Nanobody mutations against a RelE/ParE family toxin from Paludibaculum

The target is a type II toxin-antitoxin system RelE/ParE family toxin from Paludibaculum.

Target sequence: MDFHFADRALERLYTHNEGASKYPAEVVRLFLRRVRHIESAQDIRDLRTPRSLHFEKLSGKLAGLCSLRLNDQCRLIFSEEETKAGKGIAIREISKHYGD

Starting nanobody, the first reference, numbered sequentially along the chain: QVQLVESGGGLVQPGGSLRLSCVASGFTVRFYNMNWFRQAPGKEREFVAGVNWNNGATYYADSVKGRFTVSRDDAKNTVYLQMNSLKPEDTGVYYCKRELLLSGDDLWGQGTQVTVSS

A model of the two together, with the target as the first chain:
Amino acid sequence: MDFHFADRALERLYTHNEGASKYPAEVVRLFLRRVRHIESAQDIRDLRTPRSLHFEKLSGKLAGLCSLRLNDQCRLIFSEEETKAGKGIAIREISKHYGD
Amino acid sequence: QVQLVESGGGLVQPGGSLRLSCVASGFTVRFYNMNWFRQAPGKEREFVAGVNWNNGATYYADSVKGRFTVSRDDAKNTVYLQMNSLKPEDTGVYYCKRELLLSGDDLWGQGTQVTVSS
């Protein structure tokens, strides 16, 4: 599935493990795995269907955003985008709620 | 590197105008809520204006409504603050901020000085 990072720091975390010390090691591993799931997905349905991913469309002030679970405290935040090749994903942020 | 750089500040007389620019590097402004804050000497930073990423809605502090206009140029990856009818009370350092909705890990620029004085 087509995707890109709206933030170059997340791109470098995925491609070069750059900035990994900013996060708990578990969060980095799960981030890498979730991005690989997005990369290998044929379309958004491959992200919605697995219950373990906990795909959610967000609402209210968060309208337009979607999330996938990383762990009990953190989520990967993204949006669907229209591209020339069809629908893609813009990866936006890792949620801040990853412990105390 | 992910950063914000403000420019366009300066010294201006009351009733004058300035246009501030905030150029983003390392991320795409279109995907984030972008805000302007200001800080007068000895005071806390206060919200001035913002633009919502999703619907483009703009928001203003009551003290600047009708005088200031925030805008976003996606092609230039830049946010602007047009400031008209400037008052001495508008004096301060103006900061651009990228808001993260769920993490609160906001990104700030270094600021640009605006001085309104006769």
């Amino acid at each position: 599935m087509d995707f890109h990072f709206a933030d170059r720091a997340l791109e470098r975390l995925y491609t070069h493990n750059e900035g990994a010390s900013k996060y708990p090691a578990e969060v980095v591993r799960l981030f890498l795995r979730r991005v690989r799931h997005i990369e290998s997905a044929q379309d958004i349905r491959d992200l919605r269907t697995p219950r373990s991913l906990h795909f959610e469309k967000l609402s209210g002030k968060l309208a337009g955003l979607c999330s996938l679970r990383l762990n009990d405290q953190c989520r990967l935040i993204f949006s669907e985008e229209e591209t020339k090749a069809g629908k893609g994903i813009a990866i936006r942020e890792i949620s801040k709620h990853y412990g105390d | 590197q992910v950063q914000l750089v403000e420019s366009g500040g300066g010294l201006v007389q009351p009733g004058g105008s300035l246009r501030l620019s905030c150029v983003a590097s390392g991320f795409t402004v279109r995907f984030y809520n972008m805000n302007w804050f200001r800080q007068a000497p000895g005071k806390e930073r206060e919200f001035v204006a913002g633009v919502n990423w999703n619907n483009g809605a703009t928001y203003y502090a009551d003290s600047v409504k009708g005088r200031f206009t925030v805008s976003r140029d996606d092609a230039k990856n830049t946010v602007y603050l047009q400031m008209n009818s400037l008052k001495p009370e508008d004096t301060g350092v103006y900061y651009c901020k990228r808001e993260l909705l769920l993490s609160g890990d906001d990104l700030w620029g270094q600021g640009t000085q605006v001085t309104v004085s006769s």

Everything said below about structures, contacts and rankings comes from a structural model; these are plausible predictions that no experiment has checked.

Round 1. Two mutations go into the nanobody's first binding loop, CDR1: phenylalanine 27 to tryptophan and tyrosine 32 to phenylalanine. In the reference, Phe27 packs against the target's Asp7, while Tyr32 packs against the target's Ala6 and its side chain hydrogen-bonds to the backbone of the target's Arg92. The pair ranks worse, so the reference stays. The model gives no trustworthy placement for either new side chain. Phenylalanine has no hydroxyl, so the lost hydrogen bond may contribute, but the two mutations cannot be separated.

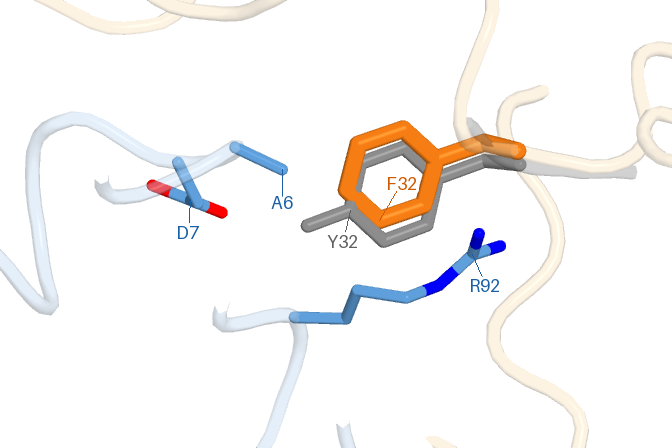
Tyrosine 32 to phenylalanine, with the old side chain in gray, the new one in orange and the target's Ala6, Asp7 and Arg92 in blue. Here and below, any dashes link polar atoms that lie close in one sampled model; only those that persist from model to model count as bonds in the text.

Round 2. The next pair is phenylalanine 31 to leucine in CDR1 and tryptophan 53 to valine in CDR2, the second loop. Phe31 packs against the target's His4, Ala6, Glu81, Ala90 and Arg92, and its backbone hydrogen-bonds to Arg92. Trp53 covers the target's Gly64, Leu65 and Arg92. Together the mutations are computed to be strongly unfavorable, and the reference is unchanged. Neither new residue is placed with confidence. Both replacements are smaller and lack an aromatic ring, which probably costs packing, though the share of each is unknown.

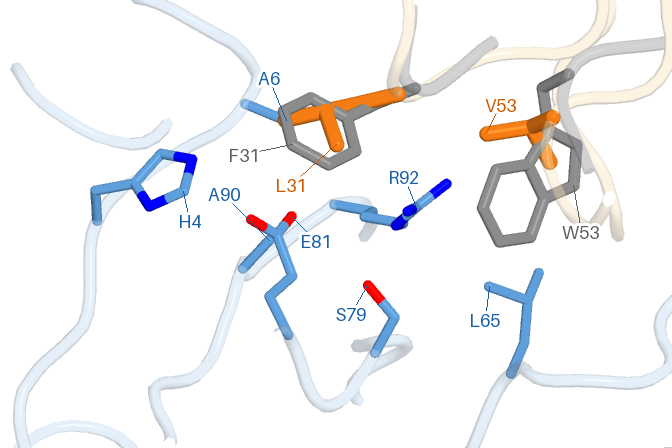
Phenylalanine 31 to leucine and tryptophan 53 to valine, beside the target's His4, Leu65, Glu81, Ala90 and Arg92.

Round 3. Phenylalanine 31 to leucine returns, this time with tyrosine 32 to asparagine. These neighbors supply much of CDR1's contact: Phe31 across His4, Ala6, Glu81, Ala90 and Arg92 of the target, Tyr32 on Ala6 and the backbone of Arg92. The double mutant ranks far worse, and the reference holds. Again the model offers no dependable position for the new side chains. Two aromatic rings are gone at once, a likely reason for the size of the drop, but the round cannot say which matters more.

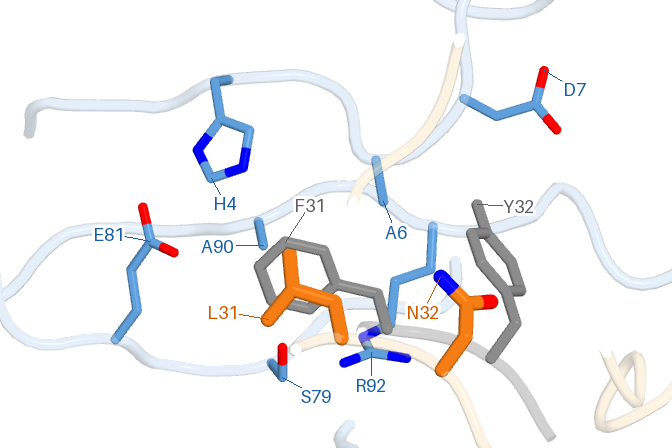
Phenylalanine 31 to leucine and tyrosine 32 to asparagine, near the target's His4, Ala6, Glu81, Ala90 and Arg92.

Round 4. Here a single mutation, tyrosine 32 to arginine, replaces the residue that packs against the target's Ala6 and hydrogen-bonds through its side chain to the backbone of Arg92. It is predicted to be very harmful, so the reference remains as it was. The arginine has no reliable modelled pose. A likely problem is charge: the new side chain is positive, and the target's Arg92 close by is positive too.

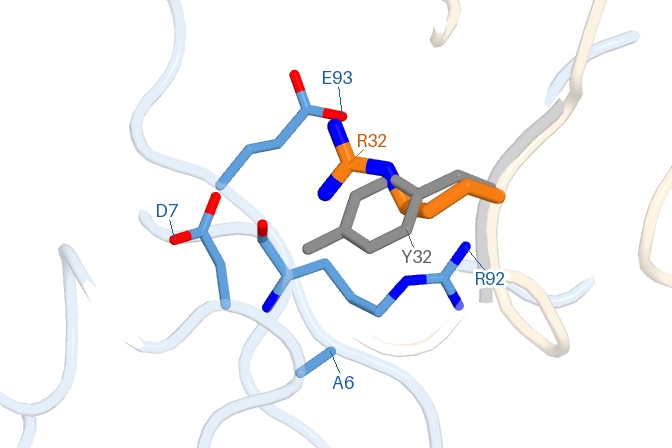
Tyrosine 32 to arginine, laid onto the earlier design's pose, with the target's Ala6, Asp7, Arg92 and Glu93.

Round 5. Attention moves to CDR3, the third loop, with leucine 102 to phenylalanine. Leu102 packs against two greasy target residues, Leu62 and Ile77. The mutation ranks better and becomes the new reference. Phe102 now packs against the target's Leu58, Leu62, Leu65, Ile77, Glu93 and Ser95, and its backbone hydrogen-bonds to Glu93 and to the backbones of Lys96 and His97. The larger, aromatic side chain probably fills this mostly nonpolar patch more fully than leucine does.

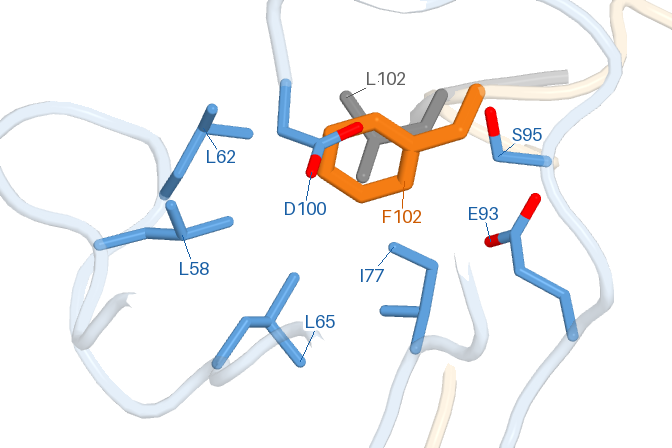
Leucine 102 to phenylalanine, among the target's Leu58, Leu62, Leu65, Ile77, Glu93 and Ser95.

Round 6. In CDR2, tryptophan 53 to glutamate swaps a broad aromatic side chain for a charged one. In the current reference, Trp53 packs against the target's Gly64, Leu65, Ser79 and Arg92. The change is computed to be unfavorable, and the reference is kept. Glu53 does form a salt bridge with the target's Arg92, but the packing on Gly64, Leu65 and Ser79 disappears, as does the contact between the binder's Leu101 and the target's Leu62. The new charge pair apparently does not repay the lost packing.

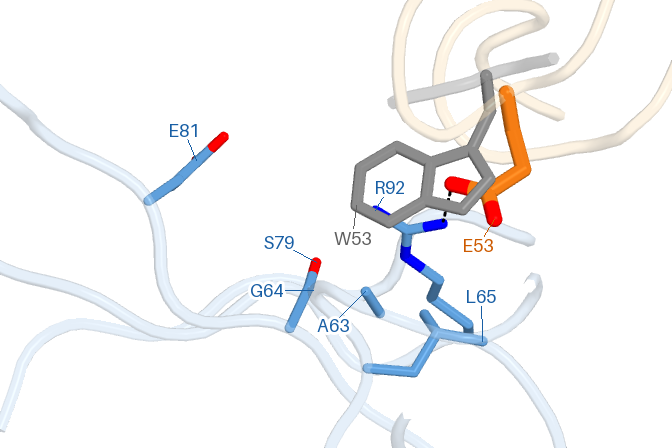
Tryptophan 53 to glutamate, facing the target's Gly64, Leu65, Ser79 and Arg92.

Round 7. Two mutations are made together: phenylalanine 31 to tyrosine in CDR1 and aspartate 105 to glutamate in CDR3. Phe31 has the same broad contacts as before, and Asp105 forms a salt bridge with the target's Lys96. The pair is predicted to be harmless, ranking about level, and the reference does not change. Tyr31 keeps most of the packing and adds hydrogen bonds to the target's His4 and Glu81; Glu105 bridges both Lys22 and Lys96. Each replacement keeps the general character of the original, aromatic in one case and negative in the other, which may explain the small effect.

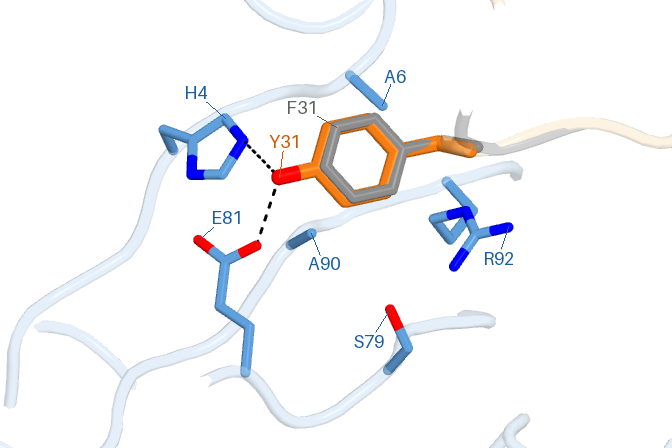
Phenylalanine 31 to tyrosine, with the target's His4, Ala6, Glu81, Ala90 and Arg92.

Round 8. Tyrosine 32 to tryptophan keeps an aromatic residue in CDR1 but makes it larger. The tyrosine touches the target's Ala6 and hydrogen-bonds to the backbone of Arg92. This variant ranks worse, leaving the reference in place. Trp32 packs against the target's Ala6, Arg92 and Glu93, and its side chain hydrogen-bonds to the backbone of Ala6 instead. Meanwhile the binder's Phe27 loses its contact with Asp7. The extra bulk may disturb its surroundings, so more contact at one position does not guarantee a better design.

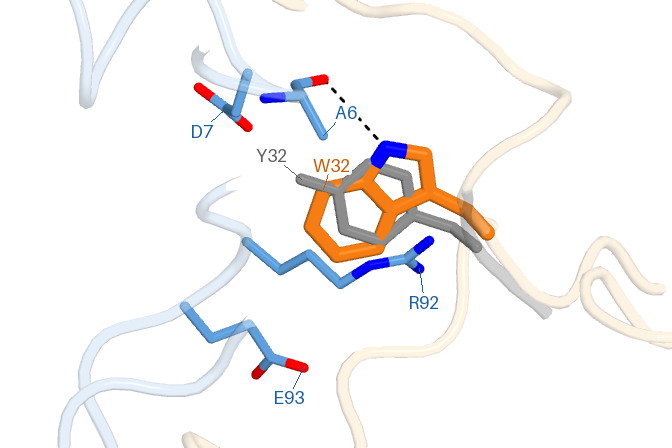
Tyrosine 32 to tryptophan, near the target's Ala6, Asp7, Arg92 and Glu93.

Round 9. The same position is tested with tyrosine 32 to proline, which puts Tyr32's packing on Ala6 and its hydrogen bond to the backbone of Arg92 at stake. The result is predicted to be severely harmful, and the reference stands. Pro32 makes no lasting contact with the target. Elsewhere, the binder's Trp53 trades Gly64 for Leu62, and Leu101 lets go of Leu62. Proline is small and has no polar side-chain group, so it likely cannot replace either of tyrosine's contributions.

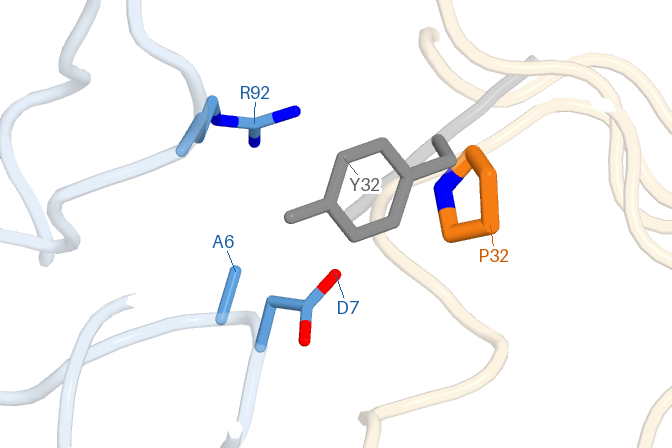
Tyrosine 32 to proline, beside the target's Ala6, Asp7 and Arg92.

Round 10. Phenylalanine 31 to aspartate is combined with aspartate 105 to tryptophan. The first alters the aromatic residue set among His4, Ala6, Glu81, Ala90 and Arg92; the second removes the partner of the target's Lys96. The combination ranks far worse, and the reference carries on. No convincing pose emerges for either residue. At position 31, a small negative side chain near the target's Glu81 is a plausible liability, but the loss of Asp105 may also count.

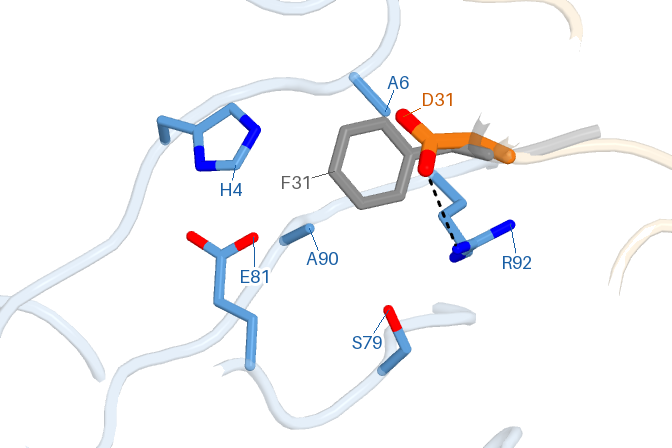
Phenylalanine 31 to aspartate, with the target's His4, Ala6, Glu81, Ala90 and Arg92.

Round 11. In CDR3, leucine 100 to arginine places a positive charge where the leucine packs against the target's negative Glu93. The mutation is computed to be unfavorable, so the reference is retained. Arg100 makes only marginal contact with Glu93. The binder's Leu101 shifts from Leu62 to Leu65, Arg92 and Glu93, while Phe102 loses Leu58 and Leu65. Opposite charge alone evidently does not secure a contact here, and the disturbed neighbors may account for part of the loss.

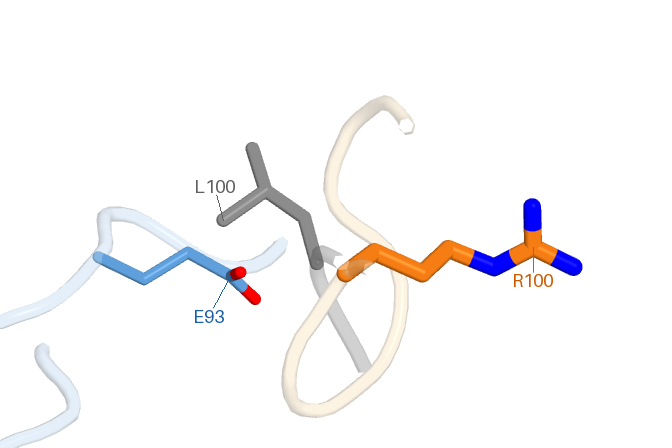
Leucine 100 to arginine, facing the target's Glu93.

Round 12. Phenylalanine 31 to tryptophan enlarges the aromatic side chain in CDR1 that packs against the target's His4, Ala6, Glu81, Ala90 and Arg92. It is predicted to be helpful, and the variant becomes the reference. Trp31 keeps all those contacts and the hydrogen bond from its backbone to Arg92, and adds packing on Ser79. The binder's Leu101 loses Leu62 along the way. The gain probably reflects the larger aromatic surface.

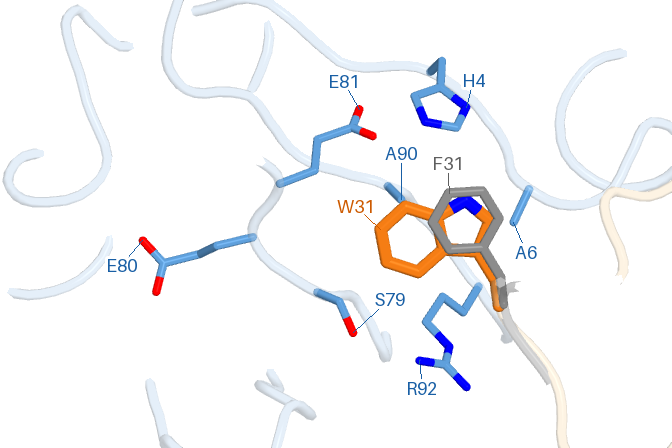
Phenylalanine 31 to tryptophan, among the target's His4, Ala6, Ser79, Glu81, Ala90 and Arg92.

Round 13. Phenylalanine 102 to tyrosine adds a single hydroxyl in CDR3. Phe102 packs against the target's Leu58, Leu62, Leu65, Ile77, Glu93, Ser95 and Tyr98, with backbone hydrogen bonds to Glu93 and Lys96. Small as the change looks, it ranks far worse, and the reference is not replaced. Tyr102 gains a hydrogen bond to the target's His97 and touches Arg75, but loses Leu65, Glu93 and Tyr98 along with the backbone bonds. The binder's Asp105 also drops its salt bridge with Lys96. The polar hydroxyl probably suits this greasy patch poorly.

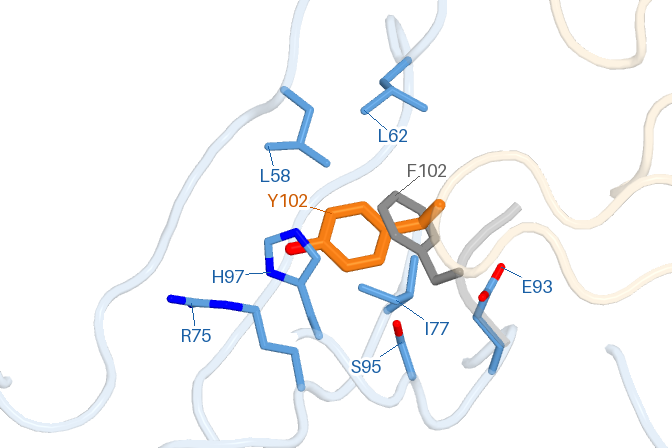
Phenylalanine 102 to tyrosine, with the target's Leu58, Leu62, Arg75, Ile77, Ser95 and His97.

Round 14. Phenylalanine 102 to isoleucine stays nonpolar but gives up the ring that covers the same set of target residues. This too is computed to be highly unfavorable; the reference persists. Ile102 reaches only Leu62, Leu65, Ile77 and Tyr98 of the target, and the backbone hydrogen bonds to Glu93 and Lys96 are missing. Being greasy is apparently not enough: the smaller side chain leaves much of the patch uncovered.

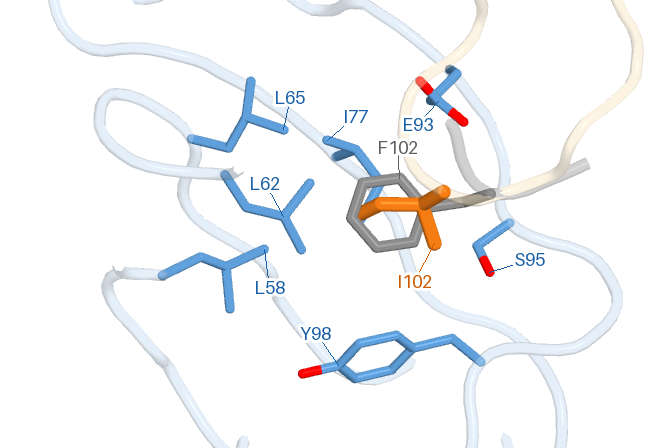
Phenylalanine 102 to isoleucine, among the target's Leu58, Leu62, Leu65, Ile77 and Tyr98.

Round 15. Two aspartates are introduced: glycine 26 to aspartate in CDR1 and asparagine 55 to aspartate in CDR2. Gly26 shares a backbone-to-backbone hydrogen bond with the target's Arg8, and Asn55 has no steady contact with the target. The pair ranks better and becomes the reference. Asp26 keeps the backbone bond, packs against Arg8 and forms salt bridges with Arg8 and Arg12. Asp55 still touches nothing. Negative charge facing two arginines is the likely source of the gain, though position 55 is not tested alone.

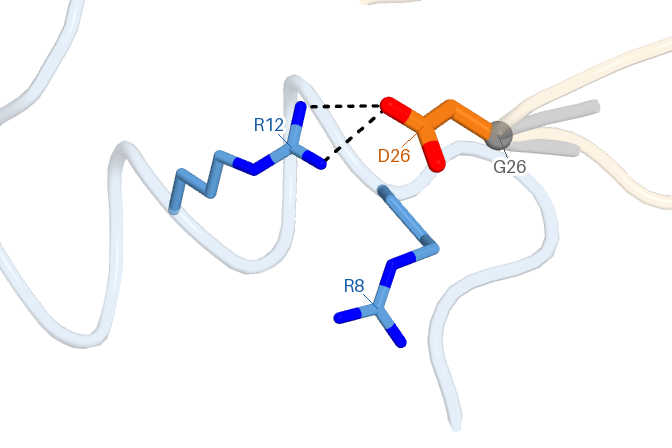
Glycine 26 to aspartate, facing the target's Arg8 and Arg12.

Round 16. Leucine 101 to isoleucine is a conservative change in CDR3, where the leucine only grazes the target's Leu62, Leu65 and Glu93. The outcome is about even, and the reference stays. Ile101 packs against Leu62 and its backbone hydrogen-bonds to Glu93. The two side chains are similar in size and polarity, so a neutral result is unsurprising.

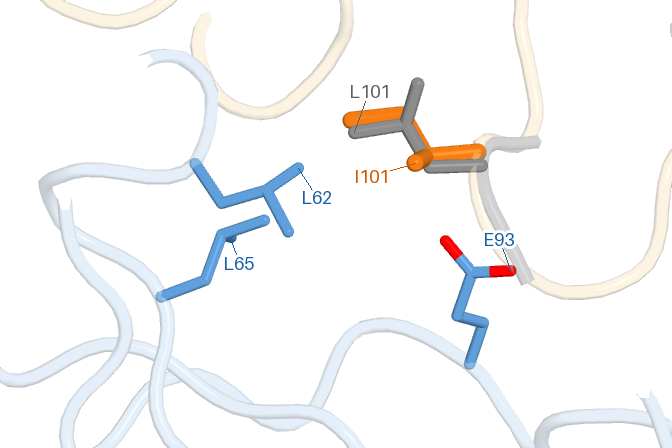
Leucine 101 to isoleucine, near the target's Leu62, Leu65 and Glu93.

Round 17. Leucine 100 to arginine is tried again, now alongside Trp31, Asp26 and Asp55. Leu100 still packs against the target's Glu93. As before, the mutation ranks worse, and the reference is kept. Arg100 finds no stable partner on the target. The binder's Leu101 picks up Arg92 and Glu93, and Ser103 gains a hydrogen bond to the backbone of Lys96, but Phe102 loses its backbone bond to Lys96. The likely lesson is again that a favorable charge on paper need not become a contact.

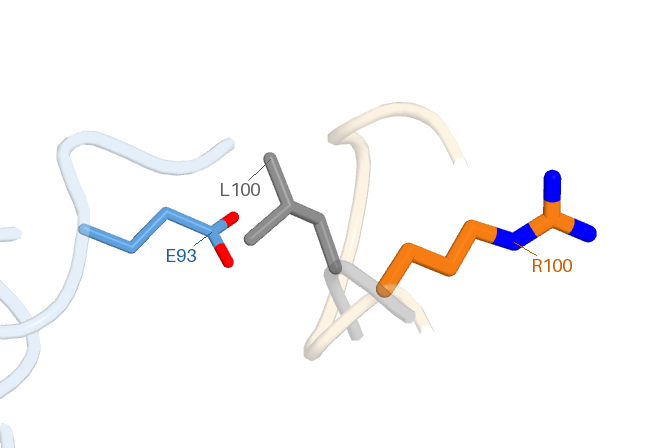
Leucine 100 to arginine in the later reference, with the target's Glu93.

Round 18. Aspartate 26 to glutamine removes the negative charge but keeps a polar side chain where Asp26 pairs with the target's Arg8 and Arg12. The swap is predicted to be harmless, with no clear gain, so the reference remains. Gln26 retains the backbone bond and the packing on Arg8, and hydrogen-bonds to Arg12. Polar contact with the arginines may therefore be sufficient, with full charge not strictly needed.

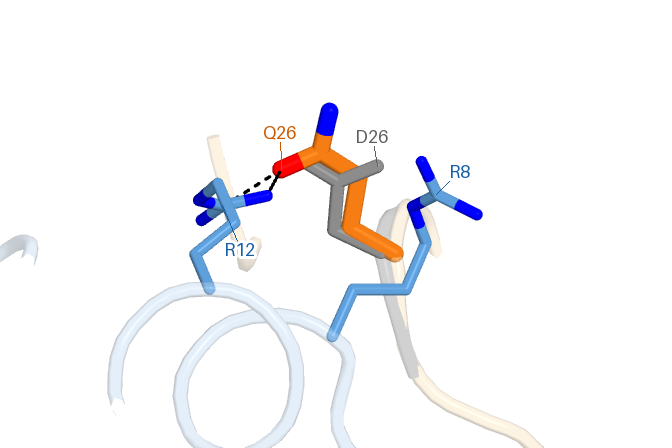
Aspartate 26 to glutamine, beside the target's Arg8 and Arg12.

Round 19. Leucine 100 to asparagine replaces the greasy residue that packs against the target's Glu93 with a polar, uncharged one. It ranks about the same, and the reference is unchanged. Asn100 scarcely meets Glu93. Losing the leucine's modest packing seems to cost little, which suggests that this contact carries little weight.

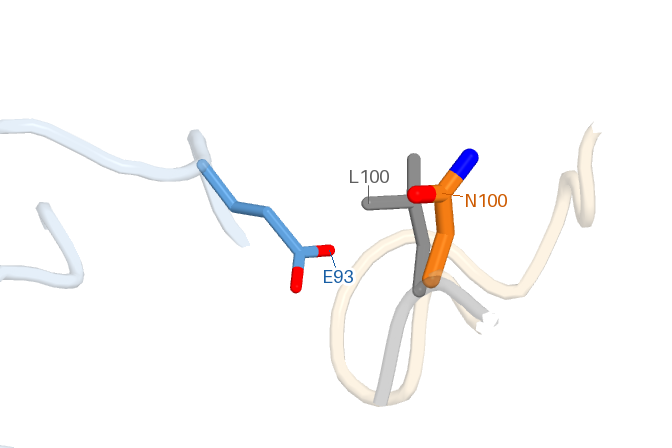
Leucine 100 to asparagine, near the target's Glu93.

The overall best is the reference set in Round 15. It carries glycine 26 to aspartate, phenylalanine 31 to tryptophan, asparagine 55 to aspartate and leucine 102 to phenylalanine, and is predicted to rank far better than the starting nanobody.

Final sequence: QVQLVESGGGLVQPGGSLRLSCVASDFTVRWYNMNWFRQAPGKEREFVAGVNWNDGATYYADSVKGRFTVSRDDAKNTVYLQMNSLKPEDTGVYYCKRELLFSGDDLWGQGTQVTVSS

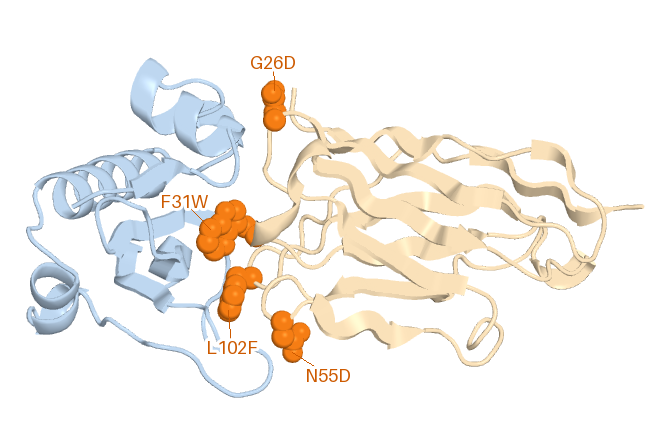
The whole final complex, with the target in pale blue, the nanobody in pale orange and the side chains that differ from the start as orange spheres.

What the predictions favor for this target is a binder built around a few well-filled aromatic positions. Position 102 appears most exacting: phenylalanine suits the patch around Leu58, Leu62, Leu65 and Ile77, while leucine is weaker and both tyrosine and isoleucine fall far behind. Position 31 wants a large aromatic residue, with tryptophan ahead of phenylalanine; tyrosine looks tolerable, and leucine and aspartate appear only in poor combinations. Position 32 favors tyrosine itself, since arginine, proline and tryptophan all do worse alone, and phenylalanine and asparagine do worse in pairs. Tryptophan also looks right at position 53, where glutamate loses ground despite its salt bridge.

At position 26, a polar or negative side chain facing Arg8 and Arg12 is favored, with aspartate and glutamine about equal; the advantage over glycine is seen only alongside the change at 55. Positions 100 and 101 are more forgiving, though arginine at 100 is best avoided. The evidence at 27 and 105 comes only from paired mutations, so it supports no firm rule. Overall, the predictions advise against giving up aromatic packing for a new charge, and against judging a mutation by its number of new contacts alone.